# A minibinder against a YdhG-like domain

The target was a YdhG-like domain-containing protein from a Bacteroidales bacterium, possibly a single domain of the full protein. Its binding site comprised helical surface and neighbouring loops.

Target sequence: MRTFEDICLPYDQKVVSLAKELREFLIEELPNIQEEMDTRQNMAFYSYGKGYKNLISMLSLSKQGVKLGFYKGWDFDDPFKMMKGKGKVHSHIEIKDLSPQTKERIRYFLTQAVASYEKRK

The starting binder, 90 residues long: LESDREFEEVVARSGYAEVLRFAHERVIPESRRSYPGLGPPERERALREVEEAFARLRAAAERRPPGPEQRLILRVVRAHRLGAVARLRQ

This is the structural model for those sequences.
């Protein structure tokens, strides 16, 4: 079984600490969310079931910080100009901290991810 | 926004899924159409209206039974305000 610690192994402790904090935040914000590690892509996947139709979000690490991706997130409303990943099936935001403002902005994208899931399930 | 009045009723009486659906199908699209590009006097009025609507929406959510659903609905209400304010500052 792959663990969250397995996807963190190649990264500095500062980035790993931020990723762990984001993980806890996501689990709190998404009731009954299922977590699955994908070591091929080095990501944690957050879903309400198997397959892409149930996928909500994904977490990955980089040398500079943490990326929080959203399945079909390119179409999300983005008044903060944070969304990246033009032309991809999912887009992401880059997380450098979990200040109260950053948390509120993540919640904004999460509400859209859940709304998108409700439409396609 | 015009949809804010109806949204208040939805927030007061409906489950989280319906609150979320209404926000994304009615409220956010209206905000995207209405708030960008306003001149200074219209922007200042819209900011006041956003804060007034938020106060009513928050109060409606807070009158619900305490618990997980209330907290989720409050998050949607706060997210709506945050998006509206960000759009008005563009």
């Amino acid at each position: 079984m792959r663990t969250f610690e397995d996807i963190c192994l190649p990264y500095d402790q500062k980035v790993v600490s931020l990723a762990k904090e984001l993980r806890e935040f996501l689990i709190e914000e998404l009731p009954n969310i299922q977590e699955e590690m994908d070591t091929r892509q080095n990501m944690a996947f957050y879903s309400y079931g198997k397959g892409y139709k149930n996928l909500i979000s994904m977490l990955s690490l980089s040398k500079q910080g943490v990326k929080l991706g959203f399945y079909k997130g390119w179409d999300f409303d983005d008044p903060f100009k944070m969304m990246k990943g033009k032309g991809k099936v999912h887009s992401h935001i880059e997380i450098k901290d979990l200040s109260p403002q950053t948390k509120e902005r993540i919640r904004y994208f999460l509400t859209q991810a859940v709304a998108s899931y409700e439409k396609r399930k | 926004l015009e949809s804010d009045r109806e949204f208040e009723e939805v927030v007061a009486r409906s489950g989280y899924a319906e609150v979320l659906r209404f926000a994304h199908e009615r409220v956010i699209p209206e905000s995207r159409r209405s708030y960008p590009g306003l001149g200074p006097p219209e922007r200042e009025r819209a900011l006041r209206e956003v804060e007034e609507a938020f106060a009513r929406l928050r109060a409606a959510a807070e009158r619900r039974p305490p618990g997980p659903e209330q907290r989720l609905i409050l998050r949607v209400v706060r997210a709506h305000r945050l998006g509206a304010v960000a759009r008005l500052r563009q």

The binder met the target through its own helices 2 and 4. All structures and effects here were computed, and none was measured by experiment. Each variant was built on the reference, the best design up to that point, and compared with it.

## Helices 2 and 4 across the site

The first replacement was Gly83→Trp, in binder helix 4, where the glycine had grazed target Pro79 and Tyr108. It left a weaker predicted binder. The variant could not be placed confidently, perhaps because the indole found no room.

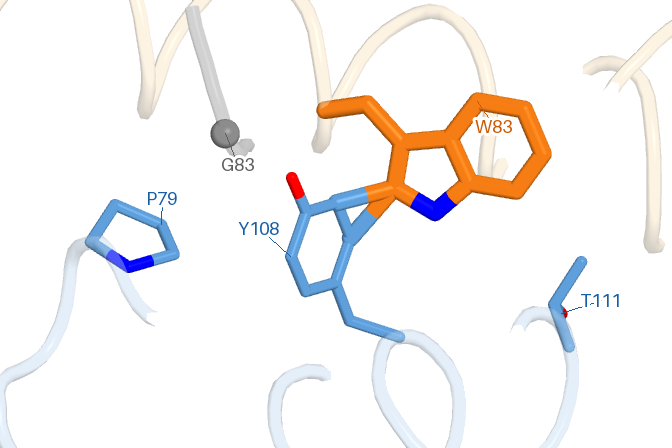
Gly83→Trp by target Pro79, Tyr108 and Thr111, with the old side chain gray, the new one orange and target residues blue. Only one of the repeated predictions is pictured each time, with dashes for its possible hydrogen bonds; the text goes by what most predictions agree on, which may be fewer bonds.

Leu20→Ala/Pro68→Arg/Arg78→Glu came next. Leu20, in helix 2, had rested on target Thr111, Val114 and Ala115, while the two helix 4 residues had no steady partners. The combination was a gain for predicted binding and became the reference. Ala20 still met target Thr111 and Val114, and Glu78 skimmed target Glu104. Arg68 lay against target Pro31 and hydrogen-bonded to the backbone of Ile27 and Glu28. Binder Tyr16, Ala17 and Ile28 also gained contacts, while Leu82 lost target Phe80. The backbone bonds were a plausible contributor, but credit could not be divided among the replacements.

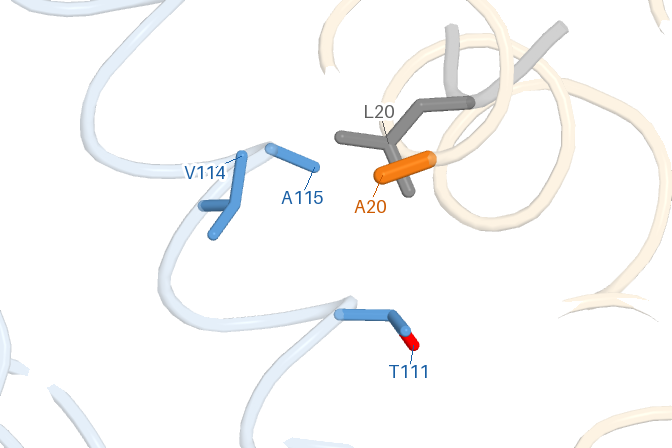
Leu20→Ala beside target Thr111, Val114 and Ala115.

## The central helical surface

His24→Arg changed a helix 2 residue lying against target Gln112 and Ala115. It greatly impaired predicted binding, and no reliable complex emerged. A long, charged chain probably suited this spot less than a compact ring.

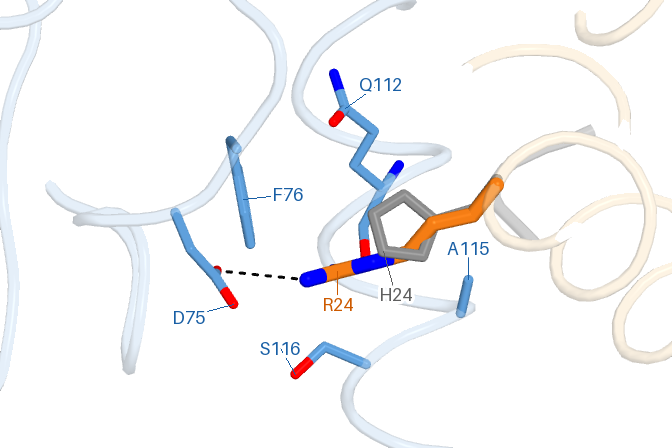
His24→Arg among target Asp75, Phe76, Gln112, Ala115 and Ser116.

One turn along, Ile28→Phe replaced a side chain nestled among target Asp77, Tyr108 and Gln112. The binder came out weaker in the prediction, with its placement uncertain. The ring kept the hydrophobic character, so size or shape was the likelier problem.

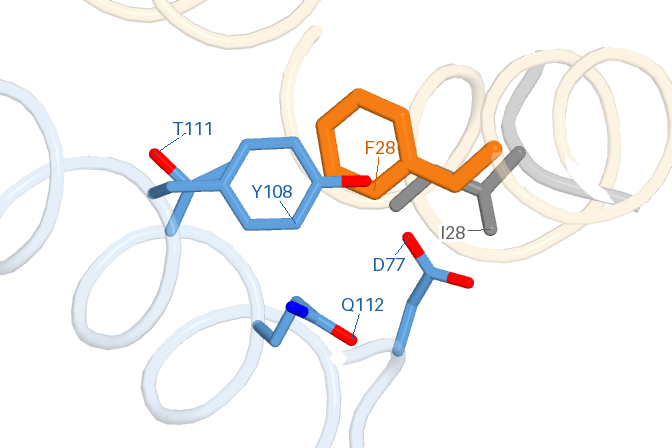
Ile28→Phe with target Asp77, Tyr108, Thr111 and Gln112.

Ala79→Trp enlarged a helix 4 residue that touched target Arg107 and Tyr108. This was a large loss for predicted binding, with no dependable docking. Where a methyl group already reached the target, an indole would probably have forced the helices apart.

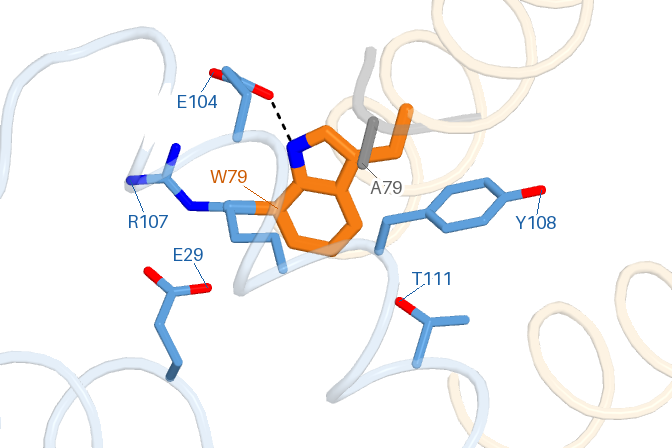
Ala79→Trp facing target Glu29, Glu104, Arg107, Tyr108 and Thr111.

Ala20→Leu/Gly83→Ile/Gln90→Trp followed. Ala20 had met target Thr111 and Val114, Gly83 had brushed target Pro79, Phe80 and Tyr108, and terminal Gln90 had hydrogen-bonded to the Pro79 backbone. Together the replacements severely impaired predicted binding and left the arrangement unresolved. Leu20 had been accommodated in the starting design, which cast some suspicion on the other two without isolating either.

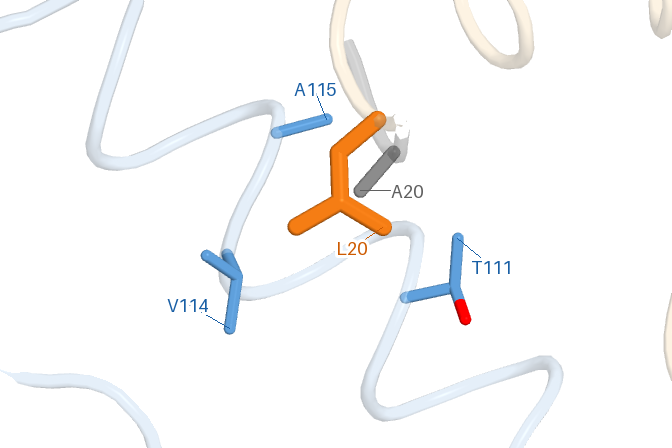
Ala20→Leu near target Thr111, Val114 and Ala115.

Ala20→Arg altered the same contact with target Thr111 and Val114 on its own. It left a much weaker predicted binder that could not be positioned with confidence. Since both alanine and leucine had docked here, burying a charge against a largely nonpolar patch was a plausible cause.

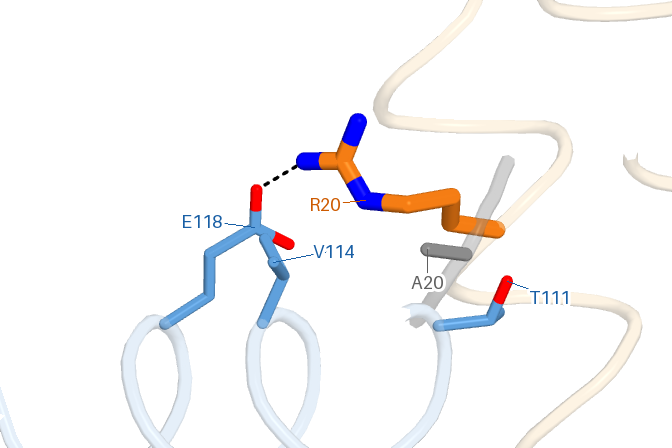
Ala20→Arg with target Thr111, Val114 and Glu118.

## The acidic edges

In Arg32→Glu/Arg68→Tyr/Glu78→Asp, helix 2's Arg32 had formed a salt bridge with target Asp77. Arg68 had held the backbone of target Ile27 and Glu28 beside Pro31, and Glu78 had just reached target Glu104. The set was a heavy loss for computed binding, and gave no trustworthy complex. Placing an acid opposite Asp77 and removing Arg68's guanidinium could each have hurt.

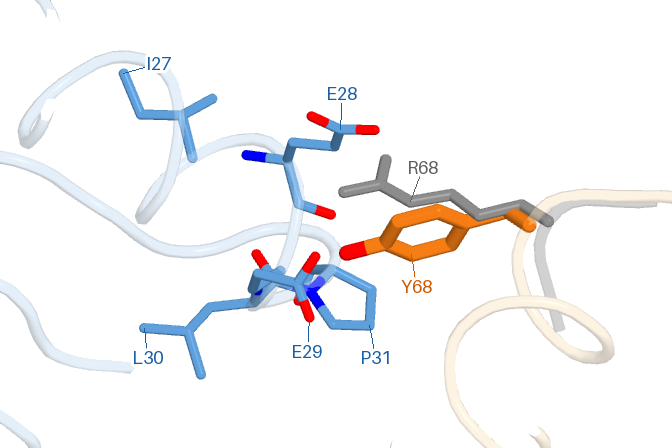
Arg68→Tyr, laid onto the earlier design's pose, with target Ile27, Glu28, Glu29, Leu30 and Pro31.

Glu78→Lys reversed the charge of the residue skimming target Glu104. It was worth a look because it sharply impaired predicted binding despite offering a complementary charge. The docking was uncertain, and the contacts supplied no explanation.

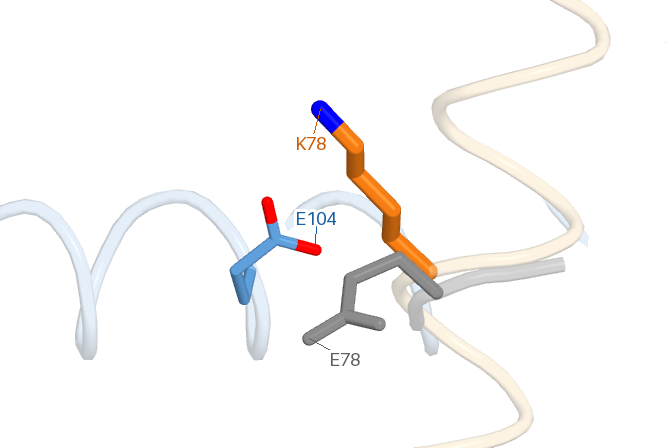
Glu78→Lys opposite target Glu104.

## Around target Tyr108 and Val114

Gly83→Ala added a methyl group where glycine had lightly touched target Pro79, Phe80 and Tyr108. It left a stronger predicted binder and was carried forward. Ala83 settled against Tyr108, although binder Tyr16 lost target Pro31, Ala20 loosened from target Val114, and binder His80 lost a hydrogen bond to target Thr111. The methyl probably filled a gap too small for tryptophan, and alanine also favors a helix more than glycine does.

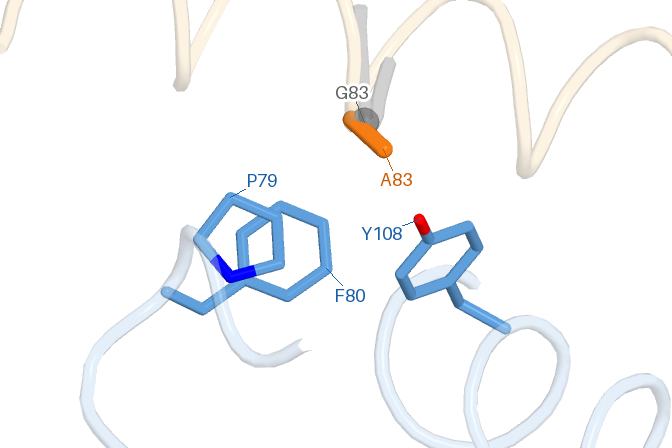
Gly83→Ala beside target Pro79, Phe80 and Tyr108.

Tyr16→Thr shortened a helix 2 residue that leaned on target Val114. It was a large loss for predicted binding, without a reliable placement. Threonine probably could not span the distance that the ring had covered.

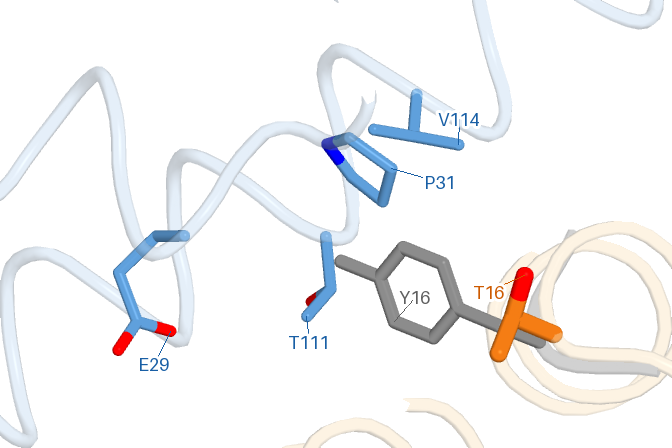
Tyr16→Thr, laid onto the earlier design's pose, near target Glu29, Pro31, Thr111 and Val114.

## Along helix 4 and its helix 2 neighbours

Glu78→Lys was tried again on the Ala83 reference, where the glutamate still only grazed target Glu104. Once more it greatly impaired predicted binding. This time the complex was defined, and Lys78 made a salt bridge with Glu104. Binder Leu82 regained target Phe80, while binder Tyr16 lost target Val114. These shifts did not clearly explain so large a drop, but a new salt bridge was evidently no guarantee of improvement.

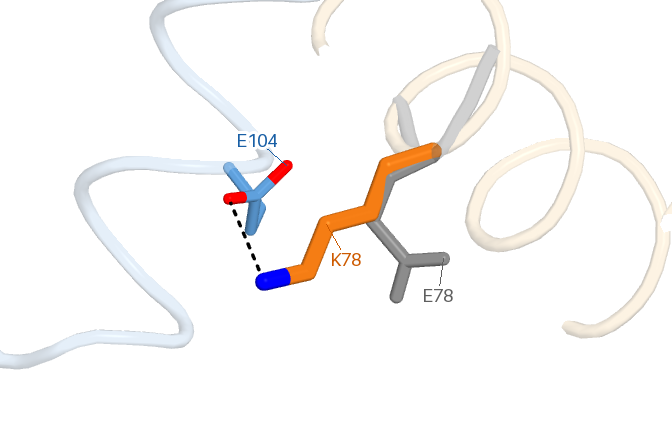
Glu78→Lys in the Ala83 background, with target Glu104.

Arg32→Pro/Arg75→Trp/Ala83→Gln involved Arg32's bridge to target Asp77 and Ala83's contact with target Tyr108. Arg75 had paired with target Glu28 and Glu29 while lying close to the like-charged target Arg107. The variant was a far weaker predicted binder, with no settled position. Lost salt bridges, proline in a helix and crowding at position 83 were all possible causes.

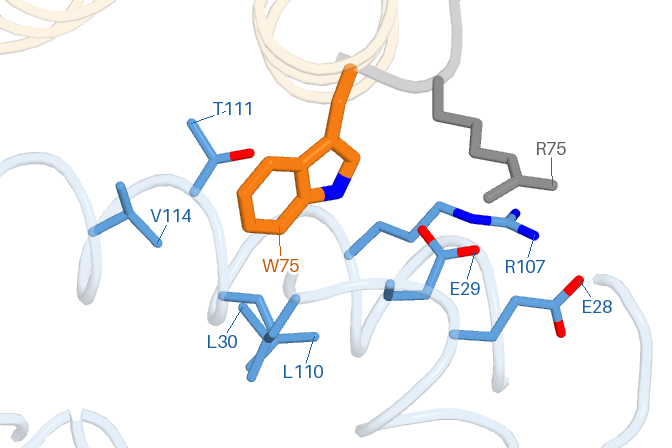
Arg75→Trp among target Glu28, Glu29, Leu30, Arg107, Leu110, Thr111 and Val114.

Ala79→Tyr returned to the alanine against target Arg107 and Tyr108. It was a major loss for predicted binding, again without convincing docking. Taken with the tryptophan result, this suggested too little space for an aromatic ring.

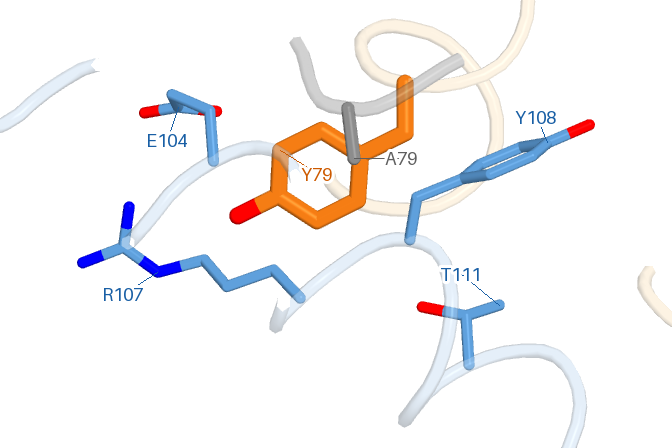
Ala79→Tyr facing target Glu104, Arg107, Tyr108 and Thr111.

In Ala17→Tyr/Ala20→Lys/Arg68→Tyr, Ala17 had touched target Glu118, and Ala20 had brushed target Thr111, Val114 and Ala115. Arg68 had bonded to the target's Glu28 backbone and rested on Pro31. The combination strongly impaired predicted binding and could not be placed reliably. Lys20 recalled the earlier arginine at that position, though either tyrosine might also have contributed.

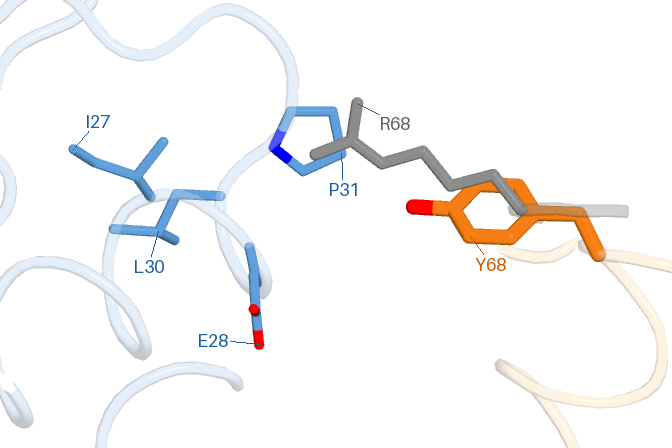
Arg68→Tyr near target Ile27, Glu28, Leu30 and Pro31.

Leu82→Gln made a helix 4 residue polar where it lay along target Glu104. It left a much weaker predicted binder. Gln82 kept that contact, so the contacts alone did not account for the result. Leucine's hydrophobic surface may have mattered, either at the interface or within the binder.

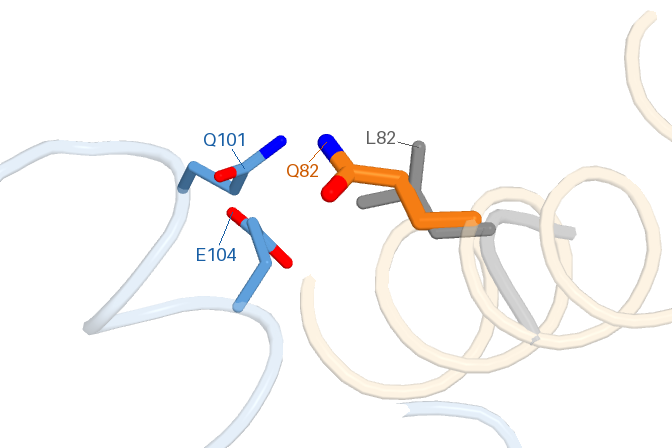
Leu82→Gln beside target Gln101 and Glu104.

Arg32→Tyr/Arg68→Asn/Ala83→Leu changed the binder's partners for target Asp77, for target Glu28 and Pro31, and for target Tyr108, respectively. It was a large loss for computed binding, and the complex was poorly defined. Removing the arginines' polar bonds or overfilling position 83 could have been responsible.

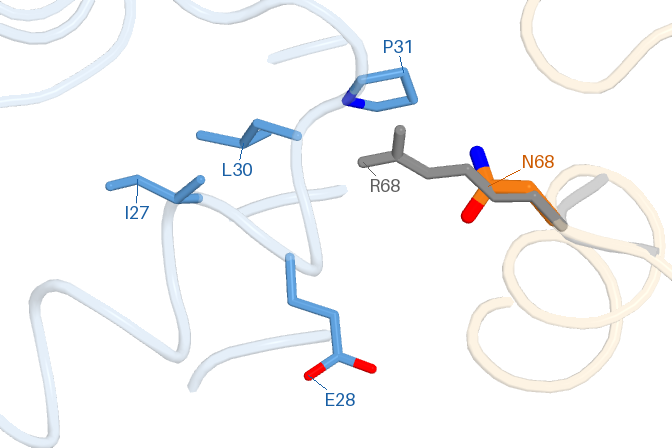
Arg68→Asn, laid onto the earlier design's pose, with target Ile27, Glu28, Leu30 and Pro31.

## The target loop at Pro79 and Phe80

Ala86→Phe enlarged a residue near the end of helix 4 that touched target Phe80. It improved predicted binding and became the reference. Phe86 lay against both target Pro79 and Phe80, and binder Ala20 regained target Val114. Proline and phenylalanine make good partners for an aromatic ring, and this peripheral position probably had room for one.

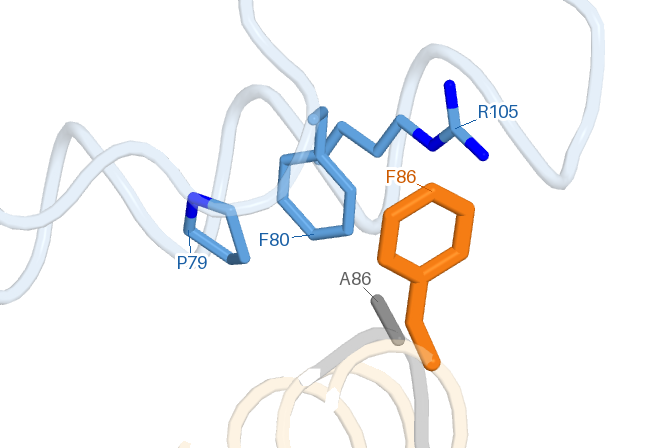
Ala86→Phe with target Pro79, Phe80 and Arg105.

## What the target wants

The best design carried Leu20→Ala/Pro68→Arg/Arg78→Glu/Gly83→Ala/Ala86→Phe. It was predicted to bind far better than the start, through a confidently modelled interface.

Its sequence: LESDREFEEVVARSGYAEVARFAHERVIPESRRSYPGLGPPERERALREVEEAFARLRAAAERRPPGREQRLILRVVEAHRLAAVFRLRQ

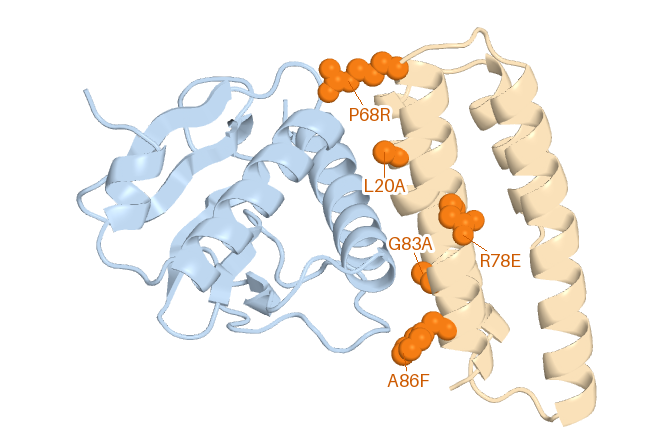
The final complex, with the target pale blue, the binder pale orange and side chains that differ from the start as orange spheres.

The predictions favored a close-fitting centre, with alanines at binder positions 79 and 83 against target Tyr108, and His24 and Ile28 near target Gln112. Around it they favored a nonpolar residue at position 20, Tyr16 reaching target Pro31 and Val114, Leu82 along target Glu104, and an aromatic ring at position 86 on the target's Pro79 and Phe80.

At the edges, binder Arg32 and Arg87 paired with target Asp77, Arg75 paired with target Glu28 and Glu29, and Arg68 held the nearby target backbone. Support for these arginines was less direct, since none was changed alone.

The predictions argued against aromatic bulk at binder positions 28, 79 and 83, arginine at 20 or 24, threonine at 16 and glutamine at 82. They also disfavored lysine at 78, even when it formed a salt bridge.